# Reading a nanobody interface on arsenate reductase

A glycine in a loop of arsenate reductase from a Saprospirales bacterium offers a binder no side chain, only bare backbone. Around it lie acidic residues, a strand and helices, which together form the site approached by this nanobody.

Target sequence: MNKIFYLSTCDTCKRILKEVQPNESIDLQDIKKLHITAAELDAIHEMVGGSYEDLMNKRARIYKLEGLKEKCLTEDNIKGWILKEYSMLKRPLAIIDGEVFTGNSKVTVADLKAKLSK

Starting nanobody: QVQLQESGGGLVQAGGSLRLSCAASGNTGDIKNMGWYRQAPGKERELVASITSRGKTNYADSVKGRFTISRDNAKNTVYLQMNSLKPEDTAVYYCAAATEVGVSKSGLSERSVAYWGQGTQVTVSS

Co-folded model of the target and the binder:
């Protein structure tokens, strides 16, 4: 799987994609048009080796509205939220040659750019 | 802030064993991946072993079968059991912790490390 999940209405995602310059072999998937599947999310979770929470966008409006910070969410609950609400997926989310790059930090963007340049 | 405190380094004869410990203190709730790097004189720092919050491990080829990383999340401590030590294992060993999973290749890239320990010397005599 050589893919980047992004959100086309997110200026930060668009800026990062311009900076890292993925070539045509990388599948760019707009999560507003076609959200991540359960199978894809499970595969990424296994690669990361952590919690589904590591793949959750805690800045999403629904995260605040549902009071999710104050709840003790199970792994199944977190997975359910991400699959139900595309805005809850942390993005950009890149999977390149079995390596996972999540979020928009300078370190993550630099590492993704370096990975894509090889 | 997180502080990493290493212990267990020292001098050992070839074929011997050492167990390194690294205790994390401070705001440890955000720690995700932890691991050990080492740097021998005149060489680049290299990943020795890493472990994710769910216990998924990764090892450098040079230490596979001889070193074991483990983690006690309740104590915020990571361990490196080093068996069958060789003179080429001589290095300063650094505990490392990441607070993001934005780079999740082998669980701990050097660039993603947020906190480093001070280093502990391991010297393996022939």
């Amino acid at each position: 799987m050589n893919k980047i999940f992004y959100l086309s209405t997110c200026d930060t995602c668009k800026r990062i994609l311009k900076e890292v310059q993925p070539n045509e072999s990388i599948d760019l998937q707009d999560i507003k048009k076609l959200h991540i599947t359960a199978a894809e999310l499970d595969a990424i979770h296994e690669m990361v080796g952590g919690s589904y929470e590591d793949l959750m966008n805690k800045r999403a409006r629904i995260y605040k509205l549902e009071g999710l910070k104050e709840k003790c969410l199970t792994e199944d609950n977190i997975k359910g939220w991400i699959l139900k609400e595309y805005s809850m997926l942390k993005r950009p989310l890149a999977i390149i040659d079995g390596e996972v790059f999540t979020g928009n930090s300078k370190v993550t963007v630099a590492d993704l750019k370096a990975k894509l340049s090889k | 802030q997180v502080q990493l405190q290493e212990s267990g380094g020292g001098l050992v004869q070839a074929g011997g064993s050492l167990r390194l410990s690294c205790a994390a203190s401070g705001n440890t709730g955000d720690i995700k991946n932890m691991g050990w790097y080492r740097q021998a004189p005149g060489k680049e720092r290299e990943l020795v072993a890493s472990i994710t919050s769910r216990g998924k491990t990764n090892y450098a080829d040079s230490v596979k079968g001889r070193f074991t990383i483990s983690r006690d999340n309740a104590k915020n401590t990571v361990y490196l059991q080093m068996n069958s030590l060789k003179p080429e294992d001589t290095a300063v060993y650094y505990c490392a912790a990441a607070t993001e999973v934005g780079v999740s290749k082998s669980g701990l890239s050097e660039r993603s490390v947020a906190y480093w320990g001070q280093g502990t010397q391991v010297t393996v005599s022939s």

All structures and binding outcomes here are computational estimates, and none has been measured. Numbering runs sequentially along each chain, without an antibody scheme.

Initially, the binder's CDR2 meets that glycine, target Gly49, while CDR1 reaches target Asp54 and CDR3 lies along target Glu99 to Thr102. Each step makes substitutions in the binder and is compared with the template, the best design so far.

## Step 1

In CDR3, Val103 rests against target Phe101 and Asp111, Ser106 has no steady partner, and Ser112 grazes target Val107. What do p.Val103Asn, p.Ser106Gly and p.Ser112Arg do together?

Prediction: The trio is strongly beneficial and becomes the template. Asn103 hydrogen-bonds to the backbone of target Gly98 and Val100. Arg112 bonds to target Thr108 and forms a salt bridge with target Asp111, while Gly106 stays unengaged. These polar links plausibly outweigh the backbone bonds lost at binder positions 102 and 104, though no single substitution can take the credit.

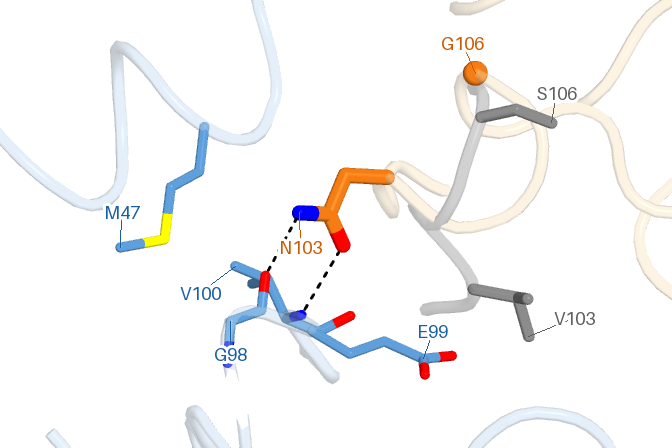
Substitutions p.Val103Asn and p.Ser106Gly near target Gly98, Glu99 and Val100, with old side chains gray, new ones orange and target residues blue. Only one of the repeated predictions is pictured each time, with dashes for its possible hydrogen bonds; the text follows the consensus of the predictions, so the two can differ.

## Step 2

Asn103 and Arg112 hold those new links, and Ser104 skims target Glu99. How do p.Asn103Val, p.Ser104Gly and p.Arg112Ser fare?

Prediction: They are deleterious, so the template stands. Val103 makes a backbone bond with target Val100, and binder Gly102 gains others, but Gly104 and Ser112 only brush the target. Backbone pairing apparently cannot replace the lost side-chain interactions.

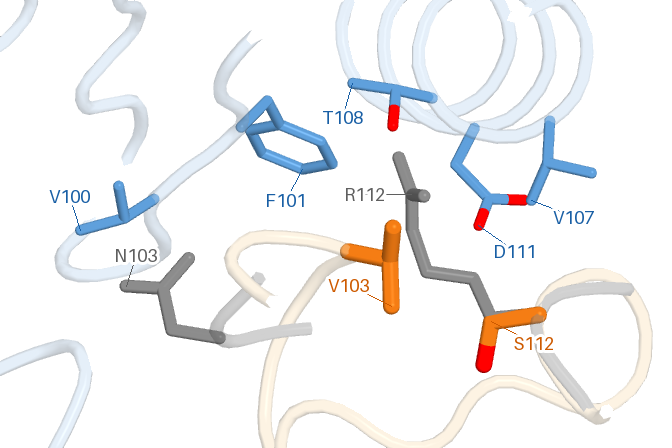
Substitutions p.Asn103Val and p.Arg112Ser beside target Val100, Thr108 and Asp111.

## Step 3

Neither Ala98 nor Ser109 in CDR3 steadily touches the target. What follows from p.Ala98Ser and p.Ser109Thr?

Prediction: The pair is beneficial and is carried forward. Neither new residue finds a partner, so contacts leave the gain unexplained. An effect on loop shape is possible.

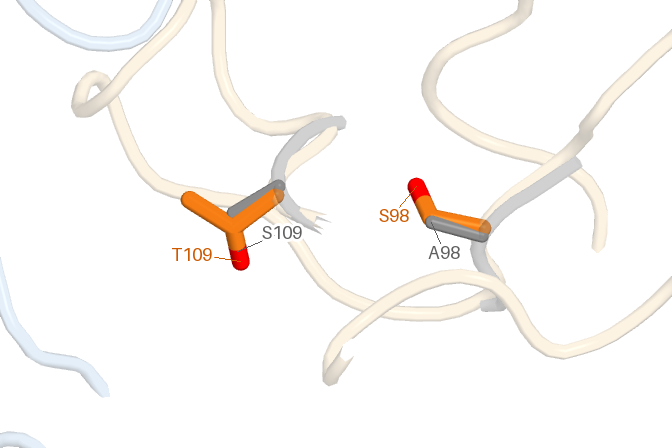
Substitutions p.Ser109Thr and p.Ala98Ser, with no target residue close enough to draw.

## Step 4

Binder Glu100 hydrogen-bonds to target Ser105 and Thr108, while Asn103 holds the target backbone. What about p.Glu100Phe with p.Asn103Gln?

Prediction: A strongly deleterious result leaves the template unchanged. Phe100 cannot make glutamate's bonds and scarcely reaches target Thr108. The longer Gln103 bonds to target Val100 and Asp111 but loses target Gly98. Either loss could matter.

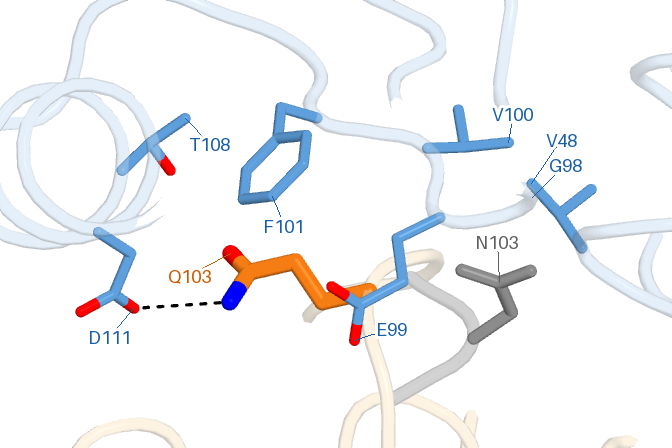
Substitution p.Asn103Gln among target Gly98, Val100, Phe101 and Asp111.

## Step 5

Thr52 in CDR2 bonds to the backbone of target Gly49, and binder Val101 leans on target Asp54. What is the effect of p.Thr52Ser and p.Val101Ser?

Prediction: This pair is strongly deleterious and is dropped. Both serines keep the old contacts, which therefore do not explain the result. The lost β-branching may have helped to steady the loops.

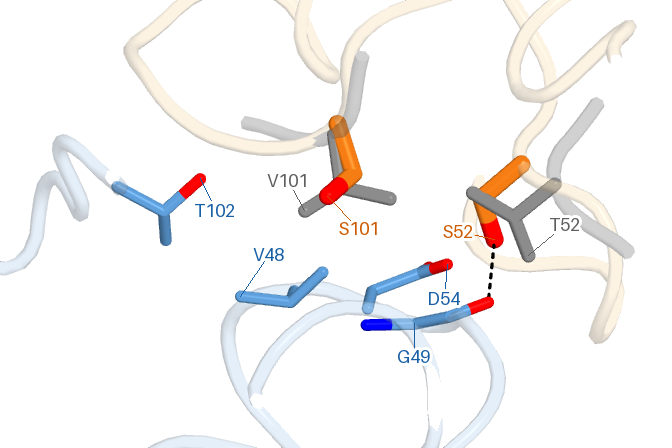
Substitutions p.Val101Ser and p.Thr52Ser near target Val48, Gly49 and Asp54.

## Step 6

Val101 adjoins target Asp54, and Arg112 bonds to target Thr108. How does the interface respond to p.Val101Tyr and p.Arg112Tyr?

Prediction: The tyrosines are strongly deleterious and are not kept. Tyr101 meets target Val48, and Tyr112 lies along the target helix, bonding to its Asp111. However, binder Arg54 loses its bonds to target His45, and Asn103 its bond to target Gly98. The bulky rings may shift the whole fit.

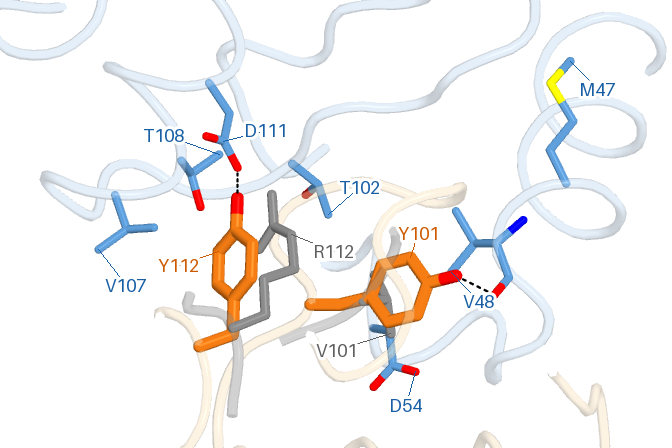
Substitutions p.Arg112Tyr and p.Val101Tyr with target Val48, Asp54, Thr108 and Asp111.

## Step 7

Arg54 in CDR2 bonds to target His45, Gly49 and Gly50 and pairs with target Glu46. Arg112 bonds to target Thr108. Where do p.Arg54Tyr and p.Arg112Tyr lead?

Prediction: The change is strongly deleterious, and the template remains. No reliable pose emerges, so new contacts cannot be read. Removing positive charges from an acidic site is a plausible cause.

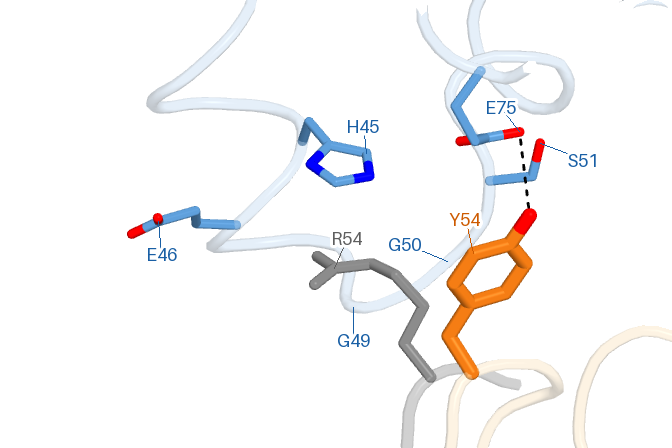
Substitution p.Arg54Tyr near target His45, Glu46, Gly49 and Gly50.

## Step 8

Ser53 lightly touches target Gly49 to Ser51, beside Arg54 and its bonds to the same loop. What happens when p.Ser53Arg and p.Arg54Phe move the arginine one place?

Prediction: The move is strongly deleterious and is discarded. Arg53 forms a salt bridge with target Asp54, but Phe54 merely rests against target Gly50 and Ser51. A nearby charge seems unable to replace the original hydrogen bonds.

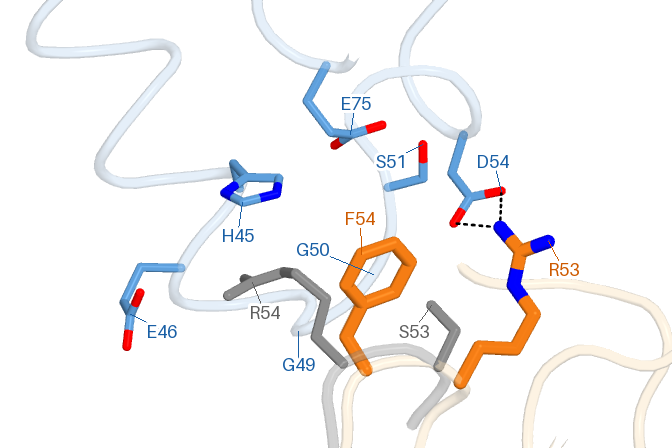
Substitutions p.Arg54Phe and p.Ser53Arg by target Glu46, Gly50, Ser51 and Asp54.

## Step 9

Thr52 contacts target Gly49, and Arg112 contacts target Thr108. What comes of p.Thr52Ser with p.Arg112Tyr?

Prediction: This combination proves strongly deleterious in the model and is set aside. The pose is uncertain. Each substitution has appeared in another unfavorable pair, but neither has been isolated.

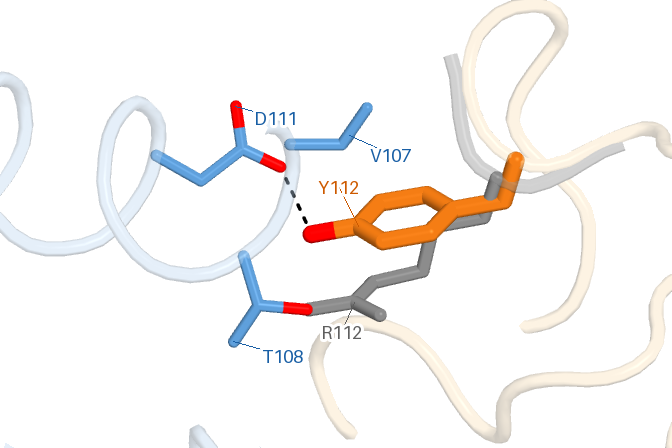
Substitution p.Arg112Tyr beside target Val107, Thr108 and Asp111.

## Step 10

Lys56 in CDR2 bonds to the backbone of target Glu46 and touches target Gly49. Val101 meets target Asp54. How do p.Lys56Leu and p.Val101Tyr compare?

Prediction: They are strongly deleterious, with no dependable pose, and the template holds. Leucine lacks lysine's hydrogen-bond donor, and tyrosine may be too large for valine's place.

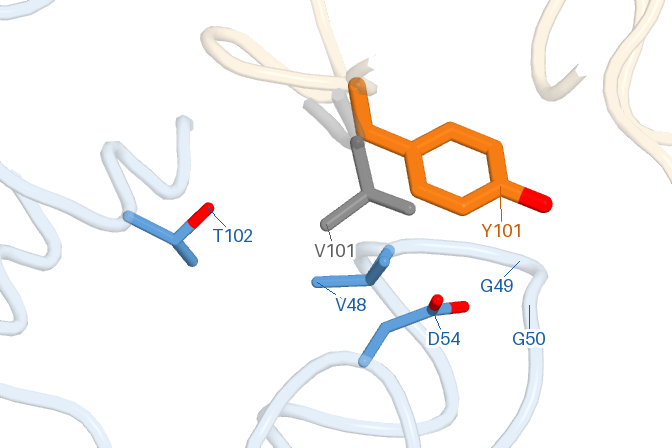
Substitution p.Val101Tyr near target Val48, Gly49 and Asp54.

## Step 11

Asn103 bonds to the backbone of target Gly98 and Val100, and Ser104 sits against target Glu99. What do the hydrophobic p.Asn103Leu and p.Ser104Ile bring?

Prediction: The effect is deleterious, and neither is retained. Leu103 touches target Met47 and keeps a backbone bond with target Val100, while Ile104 reaches target Glu99, Phe101 and Asp111. The added packing probably fails to repay the loss of asparagine's amide.

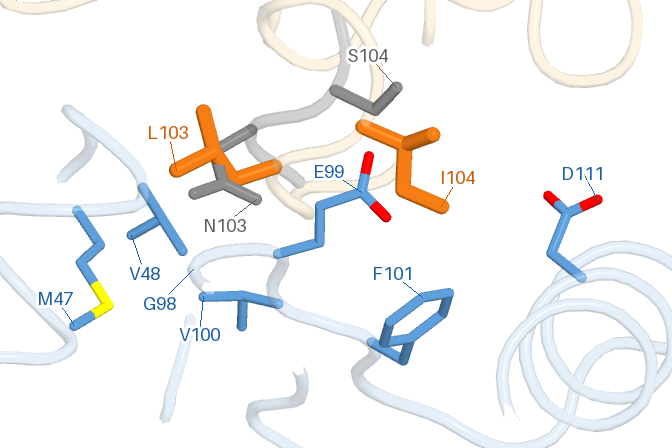
Substitutions p.Asn103Leu and p.Ser104Ile with target Met47, Glu99, Val100 and Phe101.

## Step 12

Thr52 and Arg54 engage the target's glycine loop, and Arg112 its Thr108. What results from p.Thr52Ser, p.Arg54Ser and p.Arg112Ser?

Prediction: The serines are strongly deleterious, so the template is unchanged. The binder cannot be placed with confidence. Serine presumably lacks the reach and charge of the arginines.

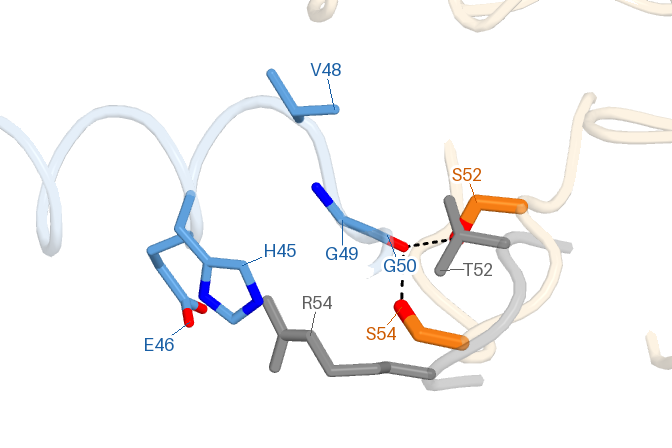
Substitutions p.Arg54Ser and p.Thr52Ser near target His45, Glu46 and Gly49.

## Step 13

Asn58 in CDR2 has no lasting target contact, and Ser104 touches target Glu99. What do p.Asn58Phe and p.Ser104Asn change?

Prediction: The outcome is beneficial, giving a new template. Asn104 adds a hydrogen bond to target Glu99, while Phe58 finds no partner and binder Arg54 loses its salt bridge to target Glu46. The new bond is a likely contributor, though Phe58 could act indirectly.

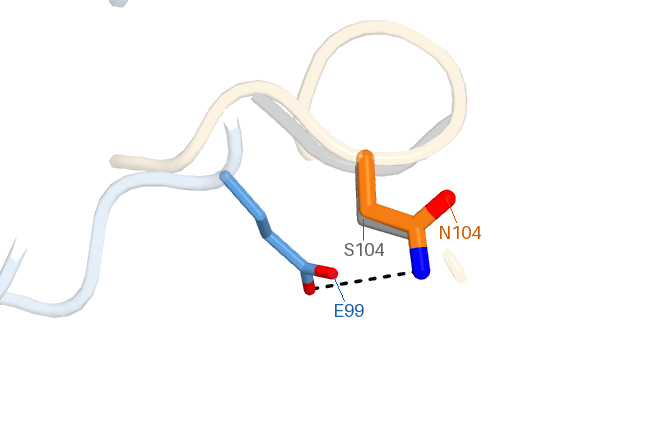
Substitution p.Ser104Asn beside target Glu99.

## Step 14

Ser53 grazes the target's glycine loop, Val101 lies against target Val48 and Asp54, and Arg112 links target Thr108 and Asp111. How do p.Ser53Thr, p.Val101Tyr and p.Arg112Asn perform?

Prediction: The set is strongly deleterious and goes no further. With no trustworthy pose, crowding at position 101 and lost charge at 112 are only possible explanations.

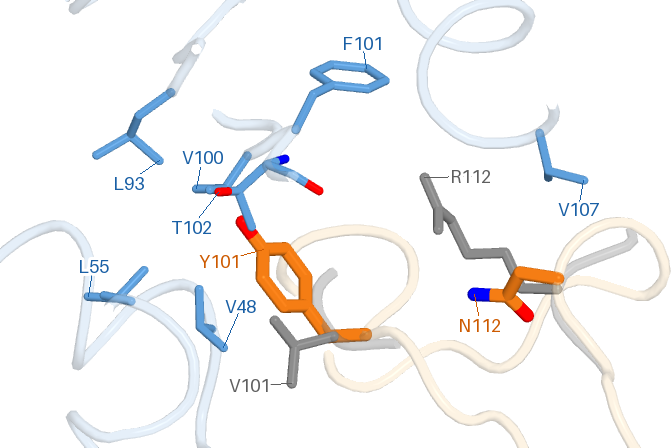
Substitutions p.Val101Tyr and p.Arg112Asn with target Val48, Phe101 and Val107.

## Step 15

Arg54 spans target His45, Gly49 and Gly50. Glu100 bonds to target Ser105 and Thr108, and Val101 meets target Val48 and Asp54. What follows p.Arg54Ser, p.Glu100Val and p.Val101Ala?

Prediction: These smaller residues are strongly deleterious and are left behind. Ser54 holds only target Gly49, Val100 makes no hydrogen bonds, and Ala101 loses target Val48. Binder Arg112 also releases target Thr108. The scattered losses likely outweigh the new contact between Asn103 and target Met47.

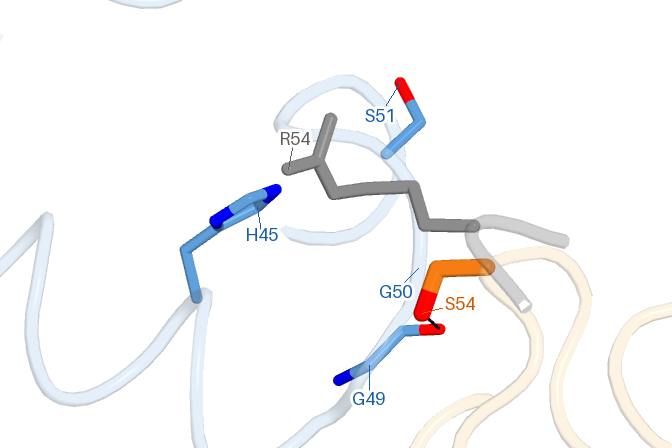
Substitution p.Arg54Ser near target His45, Gly49 and Gly50.

## Step 16

Lys32 in CDR1 forms a salt bridge with target Asp54, and Asn104 bonds to target Glu99. What is expected of p.Lys32Asn and p.Asn104Thr?

Prediction: A strongly deleterious effect keeps the template in place. Thr104 preserves the bond to target Glu99, whereas Asn32 offers target Asp54 only a neutral hydrogen bond. That lost charge pairing is the likelier cause, even though binder Arg54 regains target Glu46.

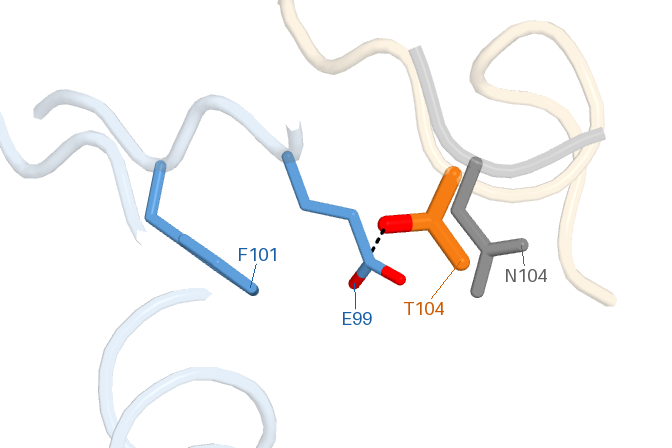
Substitution p.Asn104Thr beside target Glu99 and Phe101.

## Step 17

Arg54 and Lys56 bond to the backbone around target Gly49, and binder Arg111 pairs with target Asp111. What do p.Arg54Leu, p.Lys56Met and p.Arg111Met do?

Prediction: Together they are strongly deleterious and are not adopted. No convincing pose is found. The replacements supply hydrophobic bulk without charge or side-chain donors, which probably suits this polar site poorly.

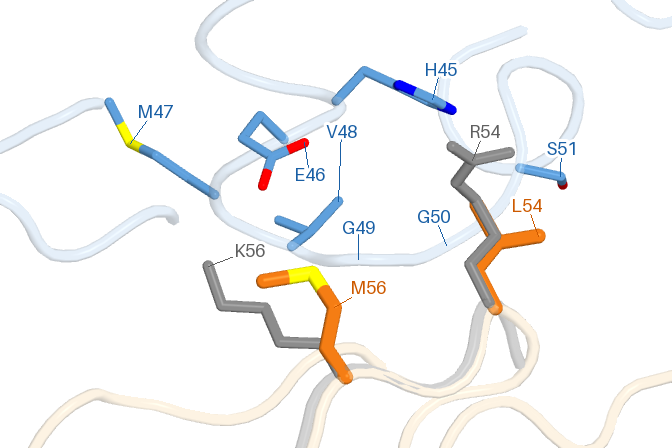
Substitutions p.Arg54Leu and p.Lys56Met, laid onto the template's pose near target His45, Glu46 and Gly49.

## What the target wants

The best design is the template from step 13, which also carries the substitutions of steps 1 and 3. It is predicted to bind far better than the start, with a confidently modelled interface.

Final nanobody: QVQLQESGGGLVQAGGSLRLSCAASGNTGDIKNMGWYRQAPGKERELVASITSRGKTFYADSVKGRFTISRDNAKNTVYLQMNSLKPEDTAVYYCAASTEVGNNKGGLTERRVAYWGQGTQVTVSS

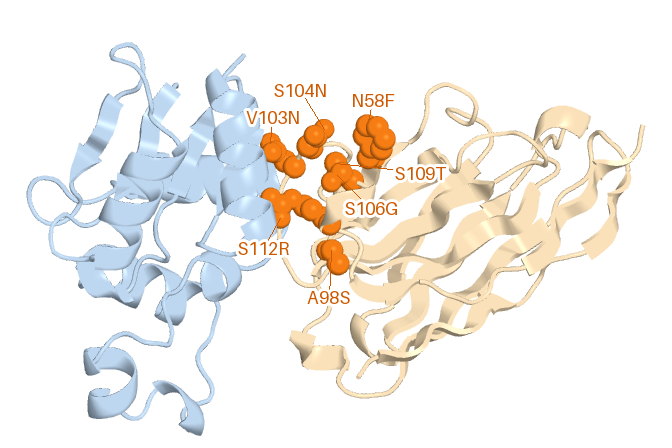
The final complex, with the target pale blue, the binder pale orange and side chains that differ from the start as orange spheres.

The predictions favor positive charge facing the target's aspartates: binder Lys32 at target Asp54, and binder Arg111 and Arg112 at target Asp111. Around target Gly49, they favor hydrogen-bond donors for the backbone, supplied by binder Thr52, Arg54 and Lys56.

In CDR3, they favor Glu100 as an acceptor for target Ser105 and Thr108, a compact, branched Val101 by target Val48, and short polar side chains along the target strand, namely Asn103 and Asn104.

They disfavor aromatics at binder positions 54, 100, 101 and 112, trimming contact residues to serine, and replacing charges or amides with hydrophobic groups. Because substitutions always came in groups, these preferences are inferences about combinations and do not establish the worth of any single residue.